The target is 50S ribosomal protein L18e from the DPANN group.

Target sequence: MNEISKTTLKKRSKNKTAPELVETISLALKNPAWLSVTKILSGPTRSFSAINLDNIDSKTKAGDTVLIPGKVLSKGELTKKLRIVALSFSEKVKEKVKESKSELVTILEEIKKNPKFEGIKLITNTK

Starting minibinder sequence: QSREEFIEELDEIIEYLEDMAEEYGEEDDRLYNALMSIINYLGSILIKEVIKLVLEMEEEENQ

Predicted starting complex, target first:
Amino acid sequence: MNEISKTTLKKRSKNKTAPELVETISLALKNPAWLSVTKILSGPTRSFSAINLDNIDSKTKAGDTVLIPGKVLSKGELTKKLRIVALSFSEKVKEKVKESKSELVTILEEIKKNPKFEGIKLITNTK
Amino acid sequence: QSREEFIEELDEIIEYLEDMAEEYGEEDDRLYNALMSIINYLGSILIKEVIKLVLEMEEEENQ
Repeated sequence: MNEISKTTLKKRSKNKTAPELVETISLALKNPAWLSVTKILSGPTRSFSAINLDNIDSKTKAGDTVLIPGKVLSKGELTKKLRIVALSFSEKVKEKVKESKSELVTILEEIKKNPKFEGIKLITNTK
Repeated sequence: QSREEFIEELDEIIEYLEDMAEEYGEEDDRLYNALMSIINYLGSILIKEVIKLVLEMEEEENQ
């Protein structure tokens, strides 16, 4: 049964990220090497990570490919060129990384090109 | 579906909180950290619900 409420229709016109998240999780569950990322994302409440640029910068070395099991927010600065993998990035992050020439990749994109999860450093709030 | 609607609404709430953290938390570290804690908690709930949805969809396909 379709929901036809005006609120539901308005939300559907804005909900481009939810289908991508469903696809991301579906693909991650099908790839054994990525199951650990799915467990981290769904684990205890402190496992999902919304992390700012300062925290990423302090935990990385130039040239690192890093995975954030969550979202990246714009507070702080990146002082080095990184390849950052996350579920999503704020619009301010996308603007800031142009300056540092860092690369932003969604987890969905990374699973497709790196199904074996090779060469990625995992960063969480608890590490 | 009720689960799919919950996922979409929760995702929108999380996005709003992210905007608040970036807009109002820049010069207030305590507010920023509080908002980040809430975002992290709700994000975990969001992902759990998405996993449930994916597993339900796969189970329907395997009937």

All structures and binding outcomes here are predictions, with no experimental measurements behind them.

Q: Is mutating the binder from E to K at position 8 and E to R at position 22 deleterious to binding?

A: Yes, predicted binding is far worse. In the starting design, E8 only grazes the target, but E22 hydrogen-bonds to target S74 and S90 and lies against target K92. Arginine plausibly suits that lysine poorly, though the variant cannot be placed reliably.

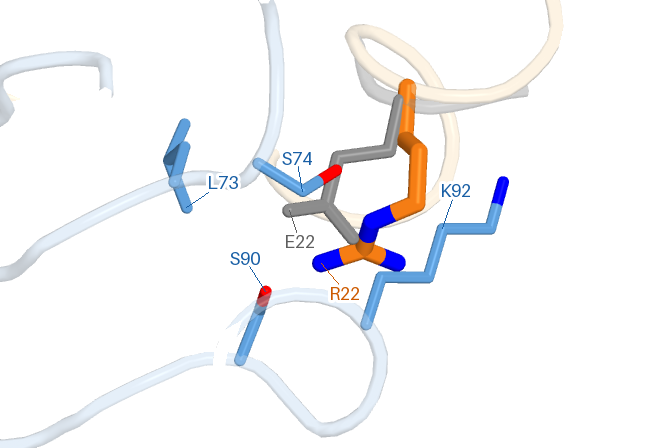
E to R at position 22, overlaid on the earlier pose, with the old side chain gray, the new orange, and target S74, S90 and K92 blue. Dashes in these pictures mark polar contacts in a single prediction; a bond that most other predictions lack is treated as absent in the text.

Q: Do E to D at position 26, L to M at 46 and I to T at 51 improve complementarity?

A: No, predicted binding is essentially unchanged. Methionine keeps leucine's contact with target L21, position 51 trades target T38 for S42, and loop residue 26 stays peripheral.

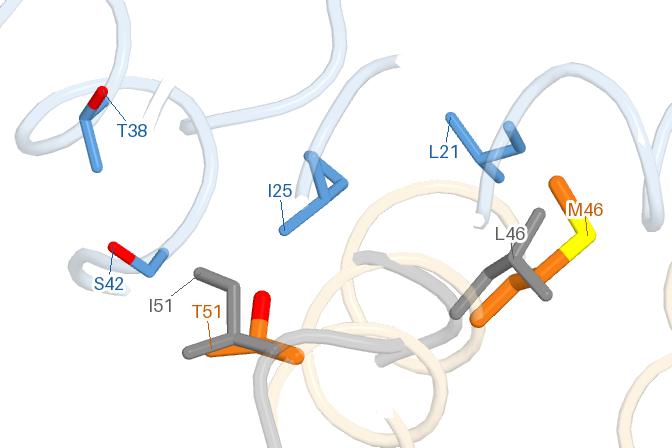
I to T at position 51 and L to M at 46, near target L21, T38 and S42.

Q: Do E to F at position 5, E to D at 22 and I to T at 47 impair binding?

A: Yes, modelled binding is impaired. D22 retains the hydrogen bonds, and position 5 makes no lasting contact. The likelier cause is position 47: isoleucine nestles among target L21, L41, S42 and F48, whereas the smaller, polar threonine reaches only L41.

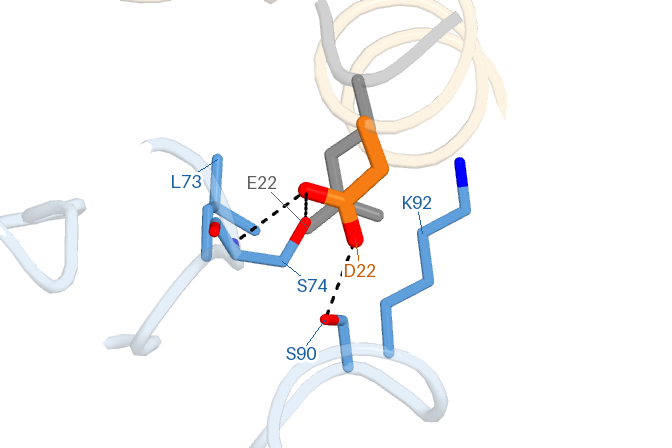
E to D at position 22, near target L73, S74, S90 and K92.

Q: Are E to L at position 8 and M to Y at 57 deleterious?

A: No, they are predicted to be neutral. L8 only brushes target A18, much as glutamate does, and Y57 just reaches target V22, so neither appears to bury much surface.

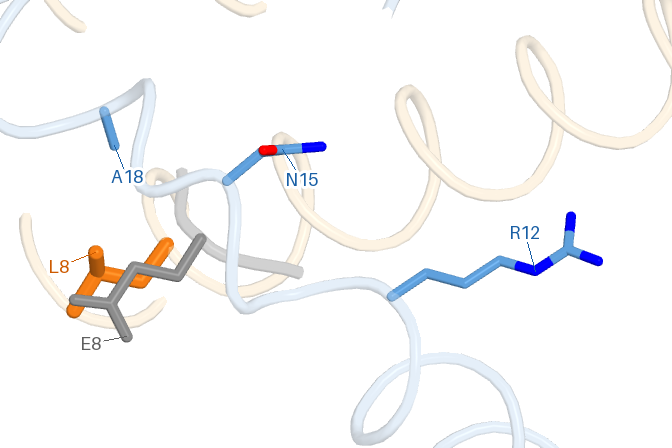
E to L at position 8, near target N15 and A18.

Q: Do E to D at position 9 and E to Y at 22 improve the fit to the target?

A: No, predicted binding worsens greatly, and no dependable binding arrangement emerges. Since E9 has no stable target contact, the probable cause is bulky tyrosine disrupting the hydrogen bonds to target S74 and S90.

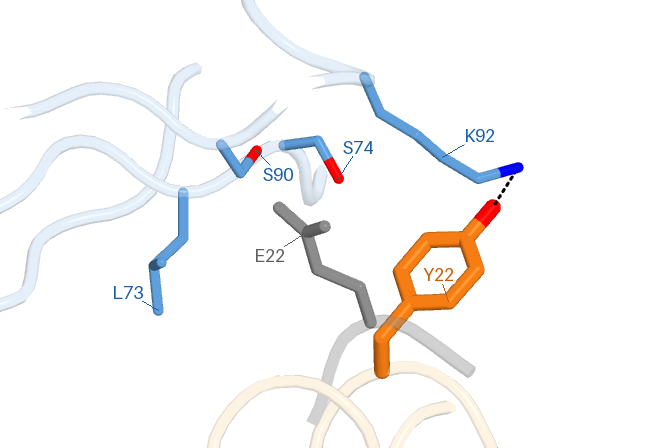
E to Y at position 22, near target S74, S90 and K92.

Q: Do E to S at position 5 and I to V at 51 impair binding?

A: No, computed binding is left intact. Position 5 stays out of contact, and the shorter valine loosens its hold on target T38, suggesting that this contact matters little.

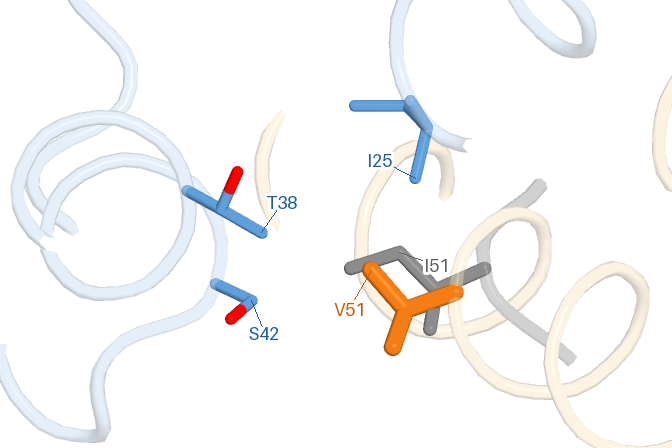
I to V at position 51, near target I25, T38 and S42.

Q: Are D to L at position 11 and E to L at 18 deleterious?

A: Yes, severely so in the prediction, which finds no trustworthy placement. E18 forms a salt bridge with target K71 and rests on L73, while D11 skims the same lysine. Removing both acids probably leaves its charge unpartnered.

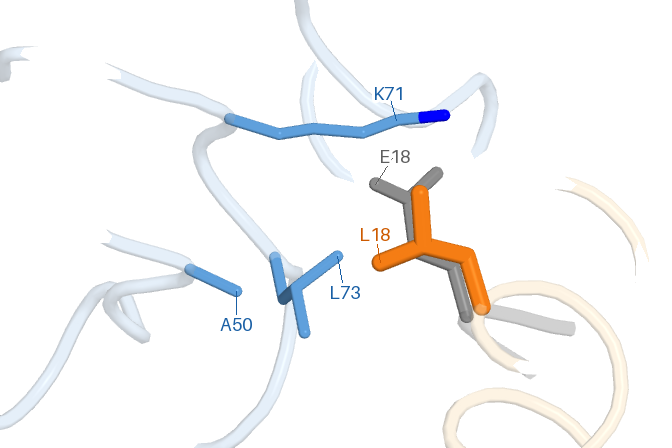
E to L at position 18, near target K71 and L73.

Q: Do E to D at position 15, Y to N at 32 and N to Q at 40 improve complementarity?

A: Yes, predicted binding improves, and this variant replaces the start as the best design so far. D15 turns a glancing contact with target K71 into a salt bridge. N32 hydrogen-bonds to target N52, where tyrosine leans against N52 and K75. The longer Q40 keeps the bond to the target's A50 backbone, adds one to N125, and spreads across R46, F48 and S49. Any of the three could contribute.

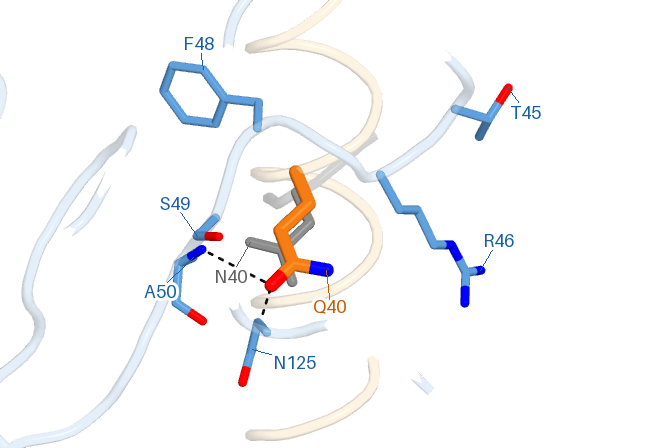
N to Q at position 40, near target R46, F48, A50 and N125.

Q: Do E to D at position 22 and Q to N at 40 impair binding?

A: Yes, binding is expected to weaken. D22 preserves the hydrogen bonds, but N40 loses the bond to target N125 and the packing against R46 and A50. This suggests that glutamine's reach matters.

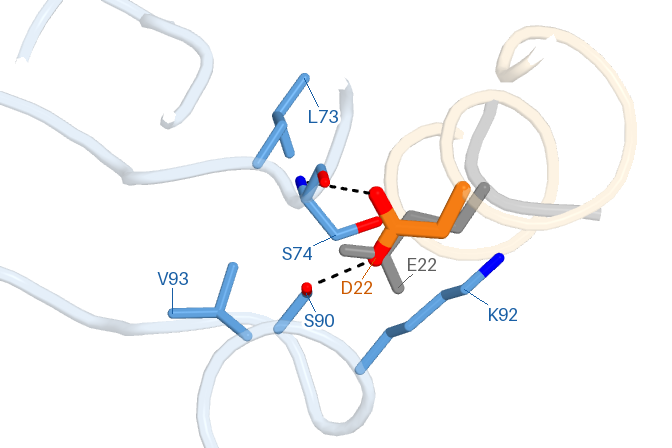
E to D at position 22, near target S74, S90 and K92.

Q: Are E to K at position 12, M to Q at 36 and S to D at 44 deleterious?

A: Yes, predicted binding falls sharply, leaving the binder's position uncertain. Each mutation is suspect. K12 puts a positive charge beside target K11, Q36 replaces a hydrophobic side chain lying on target A50, I51, N52 and L73, and D44 adds charge where serine bonds to the target's G43 backbone.

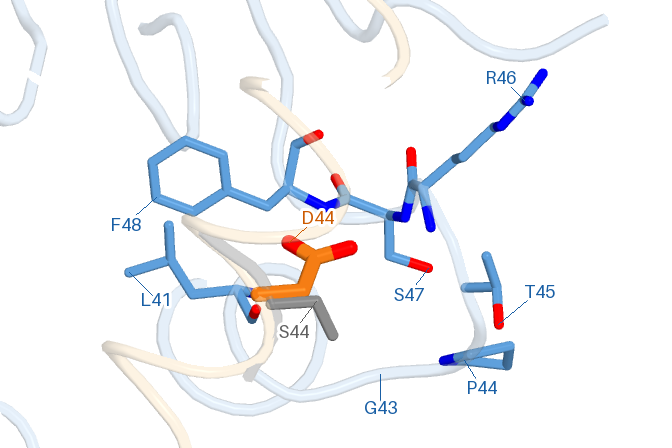
S to D at position 44, overlaid on the earlier pose, near target G43, T45 and F48.

Q: Do Q to E at position 40, I to L at 51 and L to Y at 53 improve the fit?

A: No, modelled binding stays about the same. Glutamate matches glutamine's length and keeps the hydrogen bonds to target A50 and N125. Settling L51 against target L29 and Y53 against target V22 brings no evident net gain.

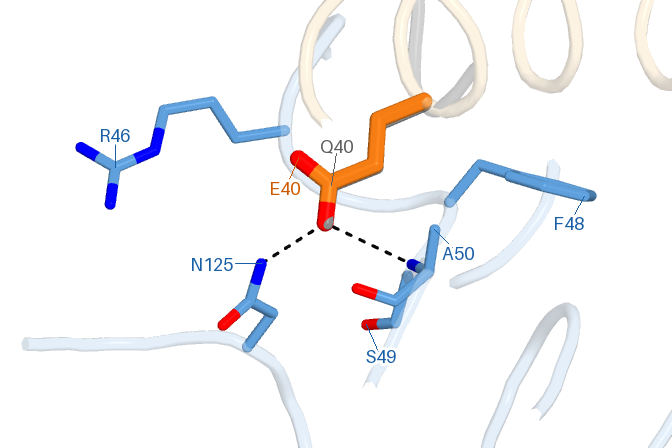
Q to E at position 40, near target F48, A50 and N125.

Q: Do E to D at position 8 and D to T at 29 impair binding?

A: No, predicted binding holds. Position 8 remains marginal, and threonine replaces the salt bridge to target K75 with a hydrogen bond, which may compensate.

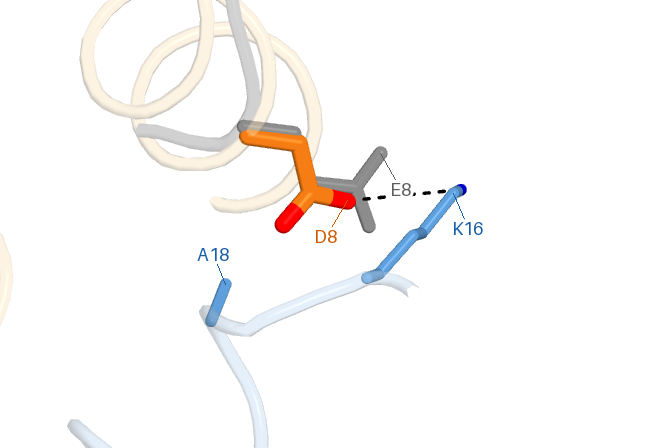
E to D at position 8, near target K16 and A18.

Q: Are E to D at position 22 and S to G at 44 deleterious?

A: No, they are predicted to be advantageous, and both enter the best design so far. D22 still bonds to target S74 and S90 and gains a bond to the K92 backbone. G44 gives up serine's bond to target G43. Binder E26 gains hydrogen bonds to target K75 and G76, while binder D15 loses its salt bridge. Because D22 also appears in two poorer variants, glycine may be what helps, perhaps by letting the helix resettle.

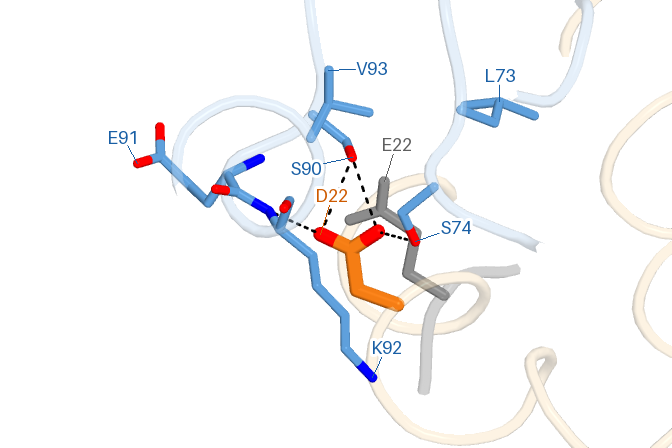
E to D at position 22, near target S74, S90, E91 and K92.

Q: Do E to Q at position 8 and E to G at 26 improve complementarity?

A: No, computed binding worsens. Position 8 hardly meets target A18 either way. Glycine at 26 forfeits a salt bridge to target K96 and hydrogen bonds to K75 and G76, which probably outweighs relieving any repulsion from target E77.

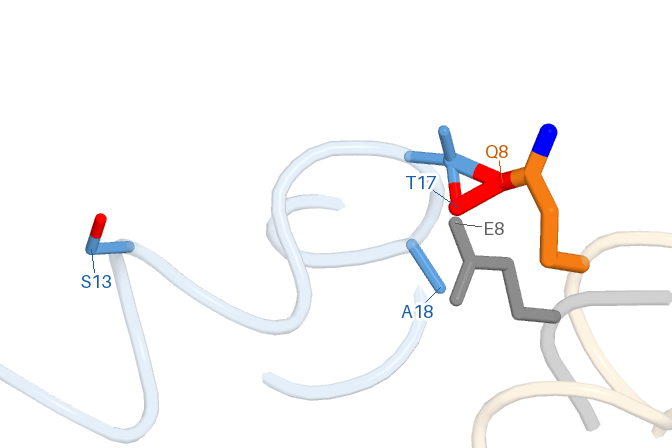
E to Q at position 8, near target T17 and A18.

Q: Do I to P at position 13, V to A at 50 and V to E at 54 impair binding?

A: No, they improve predicted binding, and all three are carried forward. A50 keeps target L21 but lets go of V22 and I25. E54 covers target V22, I25 and S26 as valine does. P13 has no persistent target contact, though proline could bend the first helix. The contacts do not readily explain the gain.

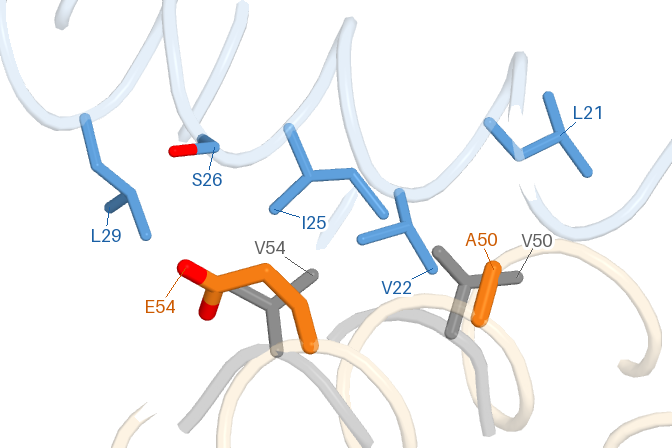
V to E at position 54 and V to A at 50, near target L21, V22, I25 and S26.

Q: Are E to L at position 8 and E to Q at 9 deleterious?

A: Yes, predicted binding suffers, and the binder shifts. In the best design so far, E8 hydrogen-bonds to the backbone of target T17 and A18. Leucine cannot, and rests on target N15 instead, while Q9 merely grazes target K14. Leucine's earlier neutrality at position 8 probably reflects the absence of those bonds in the starting design.

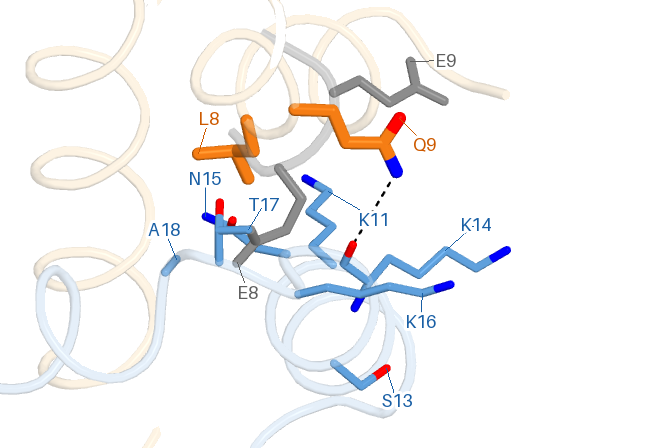
E to L at position 8 and E to Q at 9, near target K14, N15, T17 and A18.

The best design overall is predicted to bind far better than the start and carries P13, D15, D22, N32, Q40, G44, A50 and E54.

Final sequence: QSREEFIEELDEPIDYLEDMADEYGEEDDRLNNALMSIIQYLGGILIKEAIKLELEMEEEENQ

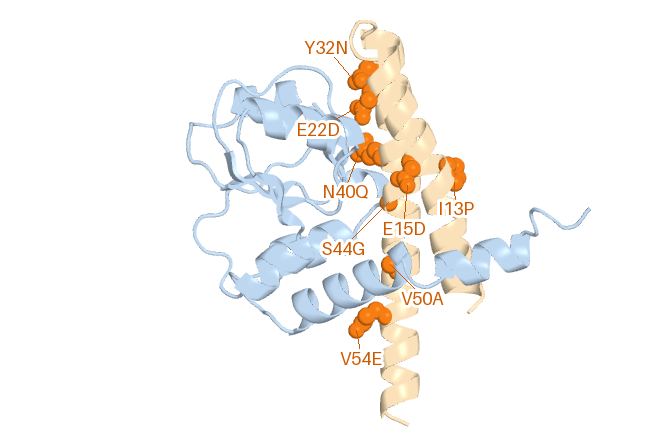
The final complex, with the target pale blue, the binder pale orange and mutated side chains as orange spheres.

The predictions favor acids facing the target's lysines: binder E18 for K71, E26 for K96 and D29 for K75, although threonine is tolerated at 29. Binder position 22 suits a carboxylate that bonds to target S74 and S90, and E8 appears valuable once it reaches the target's backbone.

Along the binder's second helix, they favor asparagine at 32, a long polar side chain at 40, a small residue at 44, and hydrophobic packing from M36 and I47. Position 51 is forgiving. They disfavor arginine or tyrosine at 22, leucine at 18, glycine at 26, aspartate at 44 and polar replacements at 36 and 47. Each preference is inferred from mutations made in combination.